The target is UPF0102 protein A3738_15885, from an unclassified Oleiphilus.

Target sequence: MNNKGTKYERLAEKHLLKNGLKLIARNYSCRLGEIDLIMRDHHAIVFVEVRYRKTDTFGSAQESINNPKQAKLVKTALLYMQQHKLFDSTCRFDTVTFDTHECKQPINWIKSAFGAH

Starting nanobody, numbered sequentially along the chain: EVQLQASGGGLVQPGGSLRLSCAASGIPVRFLDMSWYRQAPGKQREVVATITFLSSTNYQDSVEGRFTISRDMAKNTVYLQMNSLKPEDTAVYFCNAEDLLEDDPEYWGQGTQVTVSS

Predicted starting complex, target first:
Amino acid sequence: MNNKGTKYERLAEKHLLKNGLKLIARNYSCRLGEIDLIMRDHHAIVFVEVRYRKTDTFGSAQESINNPKQAKLVKTALLYMQQHKLFDSTCRFDTVTFDTHECKQPINWIKSAFGAH
Amino acid sequence: EVQLQASGGGLVQPGGSLRLSCAASGIPVRFLDMSWYRQAPGKQREVVATITFLSSTNYQDSVEGRFTISRDMAKNTVYLQMNSLKPEDTAVYFCNAEDLLEDDPEYWGQGTQVTVSS
């Protein structure tokens, strides 16, 4: 059971709902990988990766910049869109990061965290 | 069967413009990473511009600001708008598509010649 991951996924979902996104799915999984949250922001399908960090690492930017996990997420999102025939929808990849070191900013939501224009 | 057909090449004077087209069939361009490559005589084929399925673009330094890659989902076509053309842009241009979900993911179109001379 991934109790800590589930807690942060629910907090991220609540935050995104407050900001006007609508939930499509939680914890989508297929043979290619997993997506924590799938949301809708007006005309876009938003694939969300939820992260949290403990105190023993330097900077969240290093984890988000060089991540083979992004390739799996991209492939999983492509399969999702093909299976649901989302040929005309725009899409983006967002991250929601919880940094336990910073009491003042516990949630960092980055829109179009990779593949952005 | 996936096919790519590049067109729009020709002879143009320095400073002129051309628009290349790459029409795809068999796969929606919505789900592809698309690129334009070029090959000058005696040189290796090199990437010129890329557009990902997320609409993120990347350009070779020598063409940035002059060339624009774009796509039209309704026509299933990718374009390369080439402005301020220089003699060093003379090459055969090829379109390339990559389907990240397939084991052998690359597809290539036939080349279209671009010649820039006075």

All structures and outcomes here are computed predictions, and none has been tested experimentally.

## Variant 1: two phenylalanines

The F31→Y + F53→L variant is predicted to bind worse than its parent, the starting design. Binder F31, in CDR1, lies against target L78, M81, Q82 and F87, while F53, in CDR2, meets V74, L78 and F93. The variant cannot be placed reliably, so its contacts are unknown. Adding a hydroxyl or removing a ring could each spoil these largely nonpolar contacts.

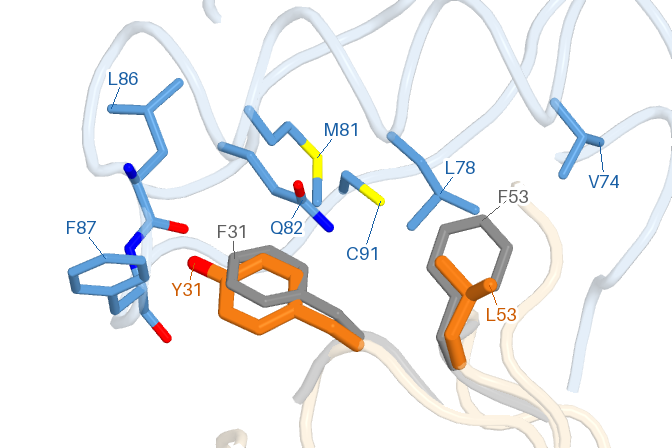
F31→Y + F53→L overlaid on the parent's pose near target V74, L78, M81 and F87, with old side chains gray, new ones orange and target residues blue. In every panel, a dashed line is a polar contact in that particular model; only those that persist from model to model count as bonds in the text.

## Variant 2: two leucines

The binder takes L54→D + L101→N, and predicted binding weakens. L54 in CDR2 covers the target's strand residues C91 and F93, and L101 in CDR3 rests on helical K75 and L78. No dependable pose emerges, plausibly because aspartate and asparagine are costly to strip of water against greasy neighbors.

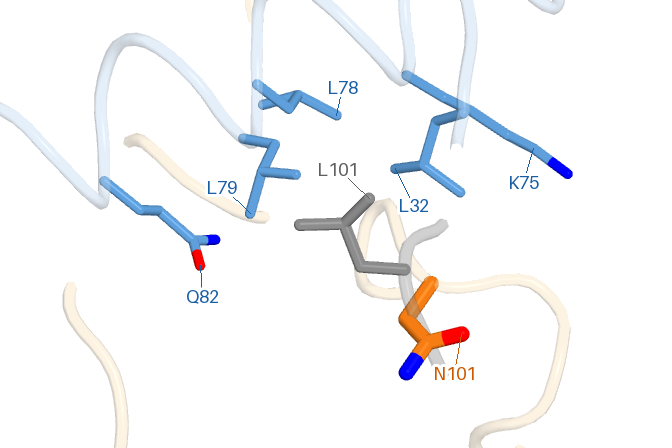
L101→N on the parent's pose, beside target K75, L78 and L79.

## Variant 3: adjacent CDR1 residues

R30→N + F31→L gives a far better predicted binder, which becomes the parent. Like the arginine, N30 contacts target F87 and hydrogen-bonds to the S89 backbone, but it also bonds to the L86 backbone. L31 keeps the phenylalanine's partners, and binder framework residue M73 now reaches target D88. The shorter side chains may let CDR1 settle closer to this loop, though neither edit can be credited alone.

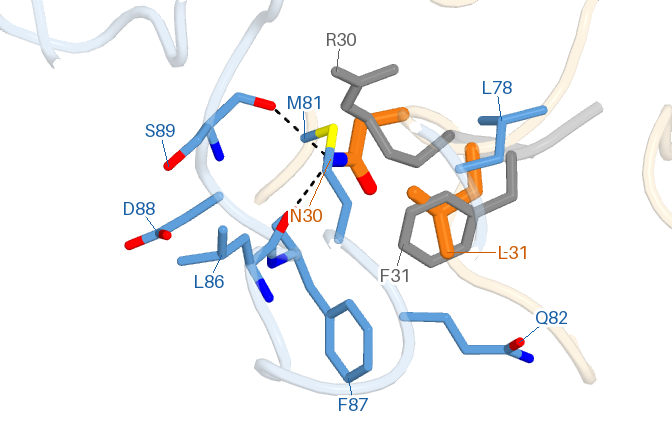
R30→N + F31→L beside target L78, M81 and the L86–S89 loop.

## Variant 4: CDR2 and CDR3

With T52→V + F53→H + L100→W + L101→H, the binder is expected to bind much worse. In the parent, T52 contacts target H117, F53 spans V74, L78, C91 and F93, and L100 and L101 share L78. The pose becomes uncertain. Polar histidines and a bulky tryptophan probably suit this hydrophobic surface poorly.

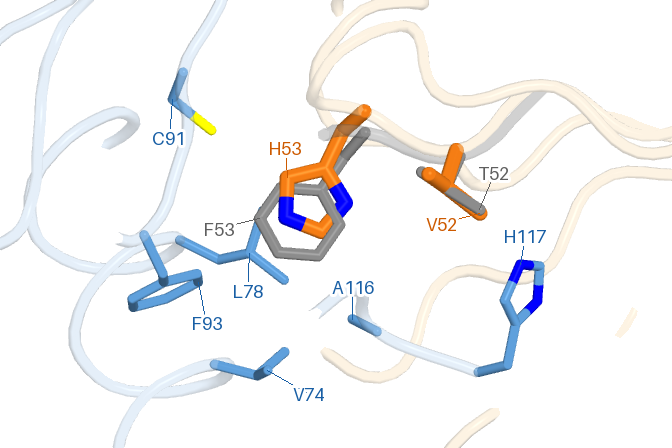
T52→V + F53→H on the parent's pose, near target V74, L78, F93 and H117.

## Variant 5: positions 31 and 33

L31→D + D33→R makes the binder far inferior to the parent in predicted binding. Binder D33 only grazes target H117, whereas L31 sits against L78, M81, Q82 and F87. With no trustworthy pose, I can only suspect the carboxylate among those mostly nonpolar residues, although the charge reversal at 33 may contribute.

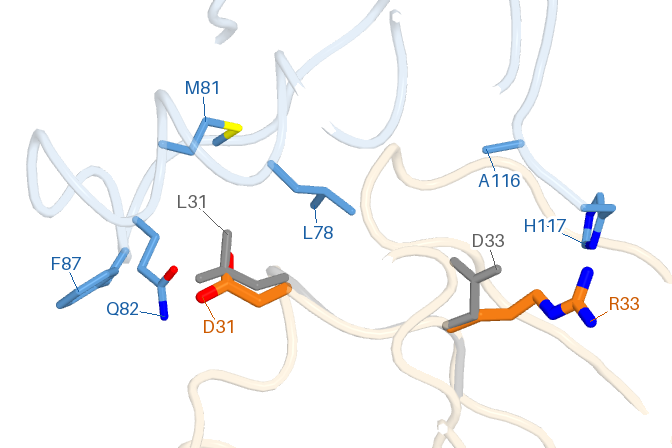
L31→D + D33→R on the parent's pose, near target L78, M81, F87 and H117.

## Variant 6: positions 50 and 101

T50→S + L101→I is a large predicted setback, and leaves no reliable pose. Binder T50 just brushes target H117, while L101 lies along K75, L78 and L79. Isoleucine is similarly hydrophobic but branches nearer the backbone, so shape may matter here, though the serine cannot be cleared.

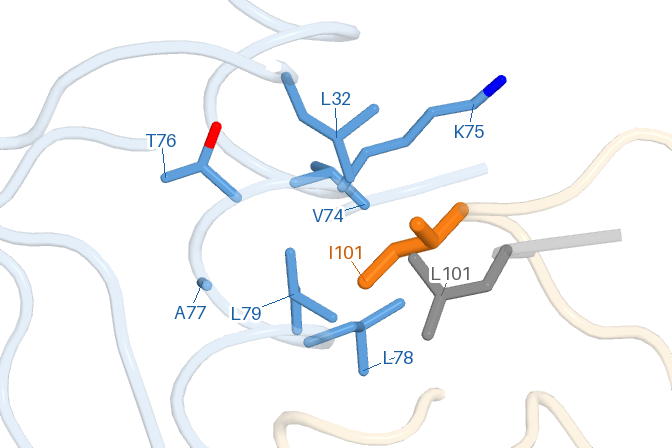
L101→I on the parent's pose, beside target K75, L78 and L79.

## Variant 7: within CDR2

The F53→L + S55→L variant is predicted to bind much worse. Binder F53 bridges the target's helix and strand, while S55 skims T90. The new placement is unresolved, but leucine at 53 has now appeared in two losses, suggesting that it cannot fill the ring's space.

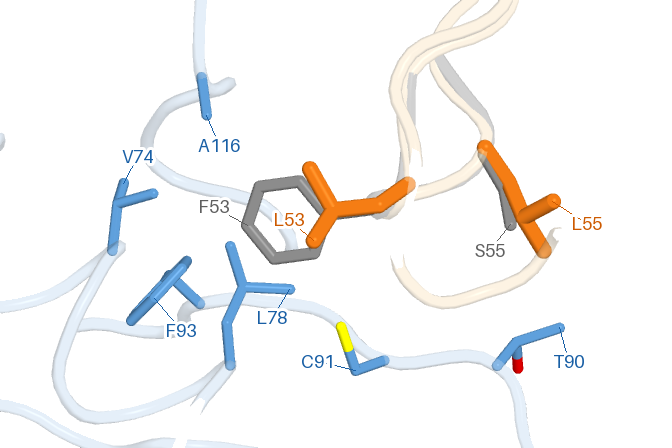
F53→L + S55→L on the parent's pose, near target V74, L78, T90 and F93.

## Variant 8: positions 54 and 100

After L54→M + L100→A, predicted binding drops sharply and the pose is uncertain. The parent's L54 contacts target C91, R92, F93 and G115, and L100 contacts L78. Alanine probably falls short of the helix, and the longer, more flexible methionine may fit the strand less well.

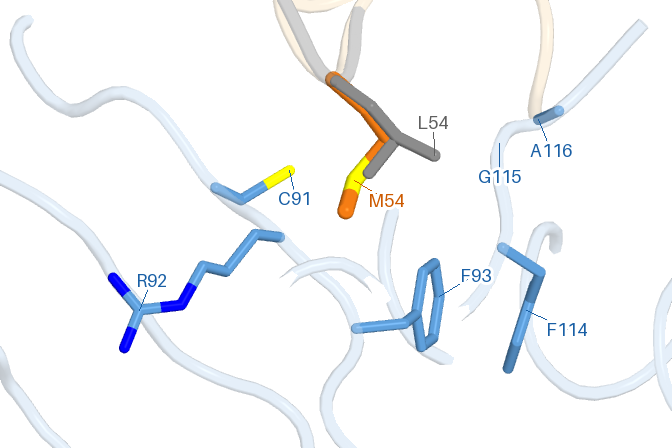
L54→M on the parent's pose, beside target C91, R92, F93 and G115.

## Variant 9: positions 58 and 106

N58→K + E106→Q yields a better predicted binder and is carried forward. Neither binder position, in CDR2 and CDR3 respectively, touches the target consistently before or after. Both edits make the binder more positive, but the contacts do not explain the gain.

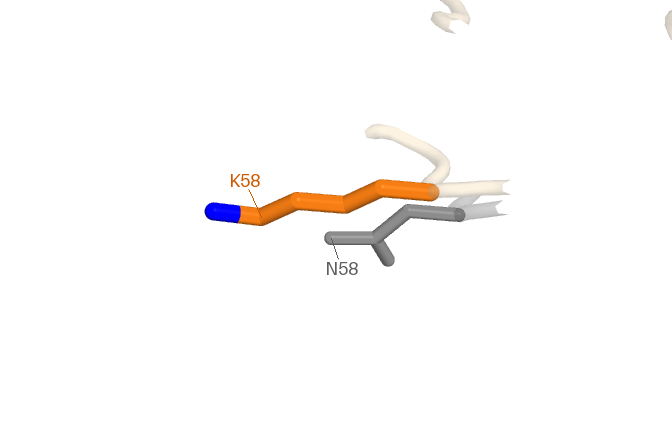
N58→K, with no target residue close enough to draw.

## Variant 10: positions 53 and 100

If F53→Y + L100→P is made, the binder is expected to bind far worse. The parent's F53 and L100 both contact target V74 and L78, and the variant has no convincing placement. Tyrosine may bury a hydroxyl without a partner, while proline could bend CDR3 away from the helix.

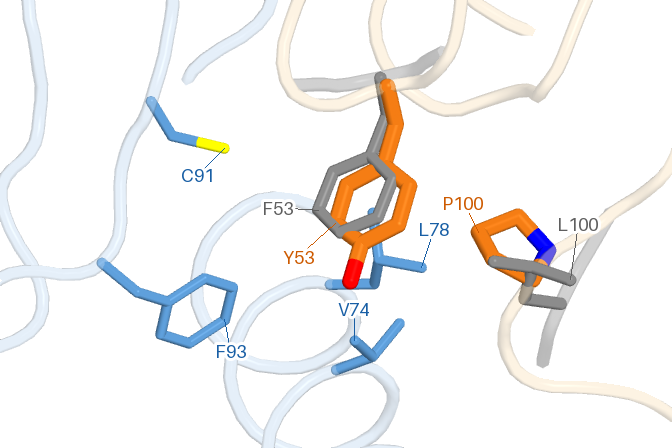
F53→Y + L100→P on the parent's pose, near target V74, L78, C91 and F93.

## Variant 11: adjacent CDR2 residues

F53→M + L54→F leaves predicted binding far below the parent's. Binder M53 keeps target L78 but loses V74, C91 and F93. F54 retains the leucine's C91, F93 and G115 contacts and adds V74 and R92. Moving the ring along by one residue apparently cannot replace the bridge at 53, even though position 54 touches more of the target.

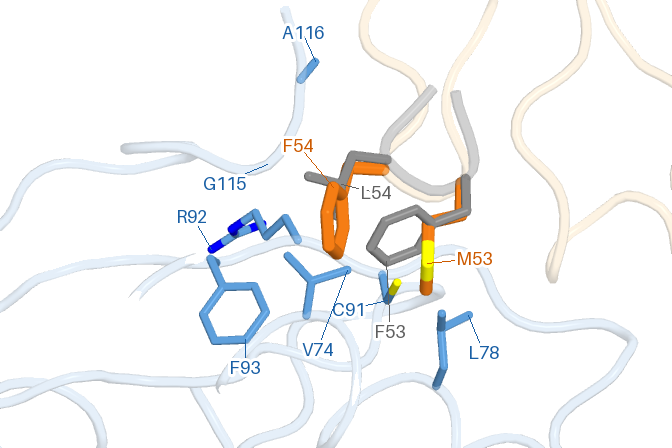
F53→M + L54→F beside target V74, L78, C91, R92 and F93.

## Variant 12: all three CDRs

N30→Q + F53→Y + S56→G + L100→F is a major predicted setback, with no settled pose. Binder S56 only skirts target G115–H117, but the other positions hold the target's loop, helix and strand. Glutamine may overshoot N30's backbone partners, and the larger side chains at 53 and 100 may crowd V74 and L78.

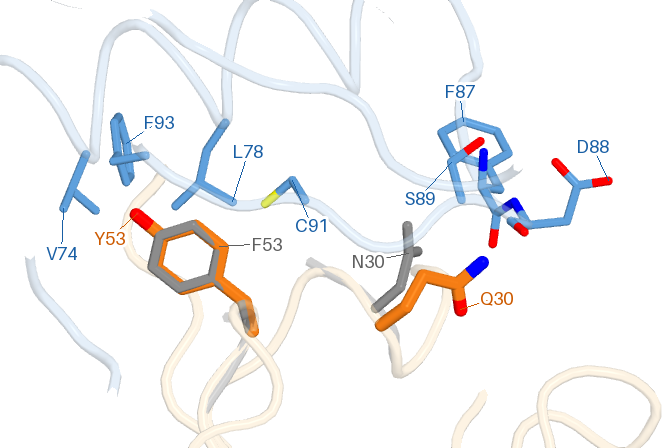
N30→Q + F53→Y on the parent's pose, near target V74, L78, F87, S89 and F93.

## Variant 13: the CDR3 pair

The L100→I + L101→S variant is predicted to bind far worse. Together, the parent's leucines cover target V74, K75, L78 and L79. The variant cannot be positioned with confidence; presumably serine gives up much of that hydrophobic cover, while isoleucine reshapes the rest.

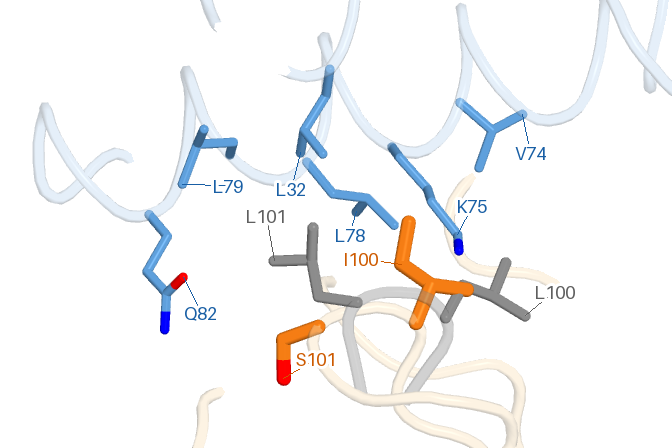
L100→I + L101→S on the parent's pose, beside target V74, K75, L78 and L79.

## Variant 14: positions 32, 54, 56 and 105

The binder takes L32→V + L54→T + S56→N + P105→R, and predicted binding improves, making this the parent. T54 keeps target C91 and F93 but loses G115, and N56 grazes only G115, where serine also grazed A116 and H117. Binder positions 32 and 105 make no lasting contact either way. Threonine's compact branch seems sufficient against the strand, but the contacts do not account for the gain. R105 again adds positive charge, whose role remains untested.

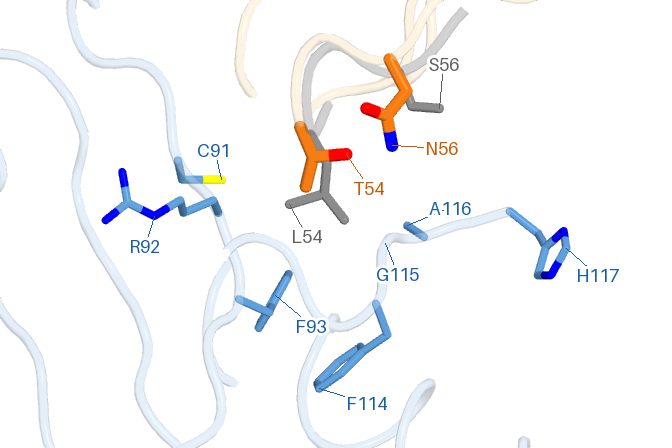
L54→T + S56→N beside target C91, F93 and G115–H117.

## Variant 15: positions 28 and 31

P28→G + L31→D makes a much worse predicted binder, without a reliable pose. The parent's P28 and L31 both contact target F87. Glycine removes a nonpolar ring and probably loosens CDR1, while aspartate, as in variant 5, would bring charge to a mostly hydrophobic patch.

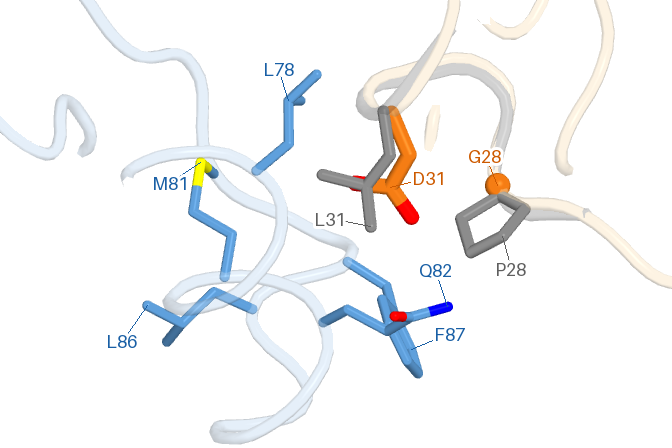
P28→G + L31→D on the parent's pose, near target L78, M81 and F87.

## Variant 16: positions 33, 53, 54 and 101

With D33→S + F53→G + T54→G + L101→Y, binding is expected to be far weaker, and the pose is unresolved. Binder D33 has no regular partner here, but the glycines remove the side chains covering target C91 and F93. That could suffice, whether or not tyrosine fits leucine's place on K75, L78 and L79.

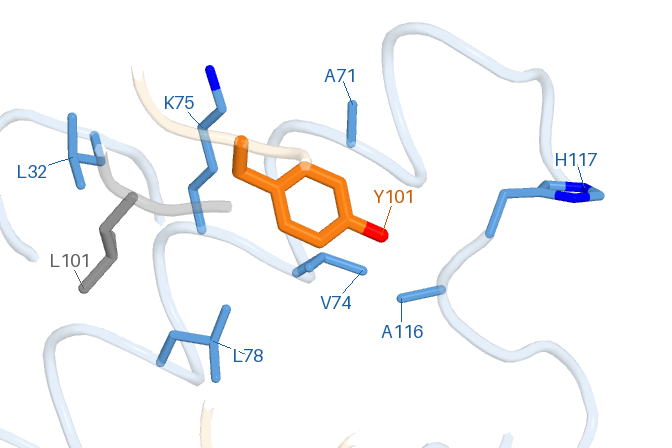
L101→Y on the parent's pose, near target V74, K75 and L78.

## Variant 17: positions 30, 33, 55 and 101

N30→F + D33→L + S55→D + L101→G is far inferior to the parent in predicted binding, with no dependable placement. Binder D33 and S55 contribute little direct contact. The likelier costs are phenylalanine's inability to hydrogen-bond through its side chain to target L86 and S89, and glycine's lack of anything to lay against the helix.

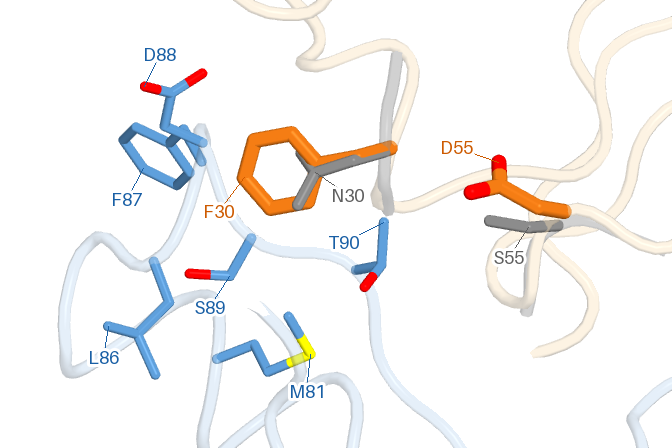
N30→F + S55→D on the parent's pose, beside target L86–T90.

## Variant 18: CDR1 side-chain size

P28→L + L31→A is a large predicted setback, and the pose is again doubtful. Both binder positions stay nonpolar, so hydrophobicity alone seems insufficient. Alanine probably leaves a gap against target L78, M81, Q82 and F87, and leucine at 28 lacks proline's backbone restraint beside F87.

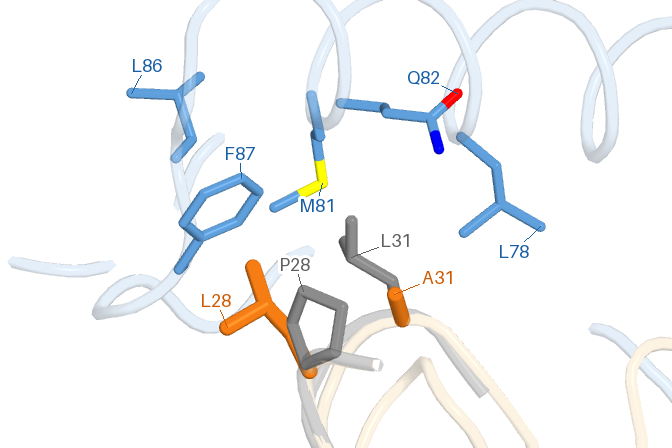
P28→L + L31→A on the parent's pose, near target L78, M81, Q82 and F87.

## Variant 19: positions 54 and 56

The T54→A + N56→S variant is predicted to bind worse. Binder A54 loses target F93 and only brushes C91, while S56 loses the faint G115 contact. Alanine looks too small to cover the strand, though the edits are not tested separately.

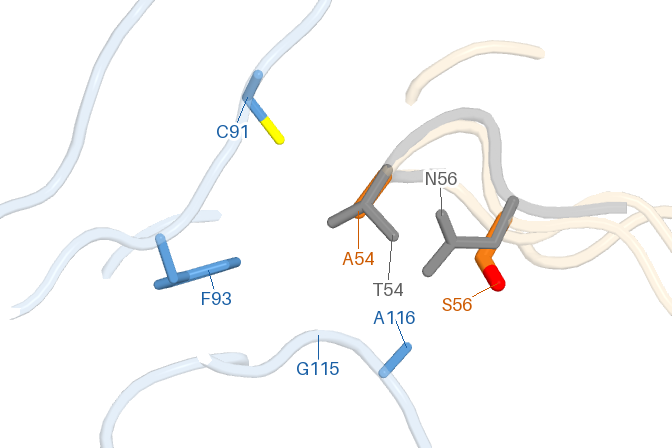
T54→A + N56→S beside target C91, F93 and G115.

## What the predictions favor

Variant 14 is the best overall, with a confidently modelled interface and far better predicted binding than the start. It carries R30→N + F31→L + L32→V + L54→T + S56→N + N58→K + P105→R + E106→Q.

Final sequence: EVQLQASGGGLVQPGGSLRLSCAASGIPVNLVDMSWYRQAPGKQREVVATITFTSNTKYQDSVEGRFTISRDMAKNTVYLQMNSLKPEDTAVYFCNAEDLLEDDRQYWGQGTQVTVSS

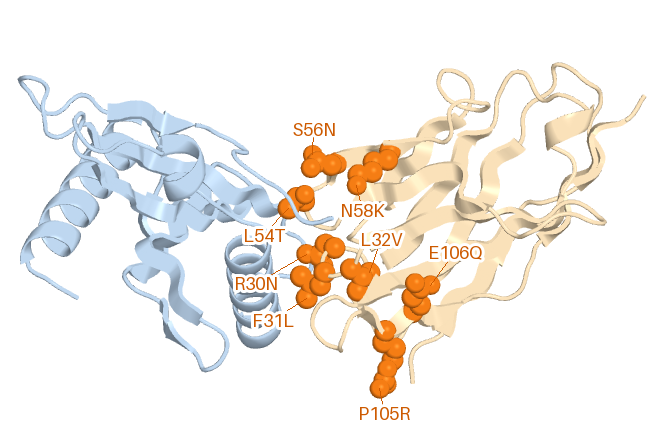
The final complex, with the target pale blue, the binder pale orange and side chains that differ from the start as orange spheres.

The predictions favor close-fitting hydrophobic cover around target L78: leucines at binder positions 31, 100 and 101 along the helix, and phenylalanine at 53 bridging to C91 and F93. Position 54 accommodates threonine or leucine against that strand. At the target's L86–S89 loop, they favor asparagine at 30 for backbone hydrogen bonds, with P28 against F87 and framework M73 against D88 and S89. Added positive charge away from the interface accompanies two gains, without a demonstrated cause.

Since edits always come in groups, these preferences are inferences. They argue against aspartate at 31 or 54, trimming contact residues to alanine or glycine, and replacing F53, L100 or L101, even with close chemical relatives.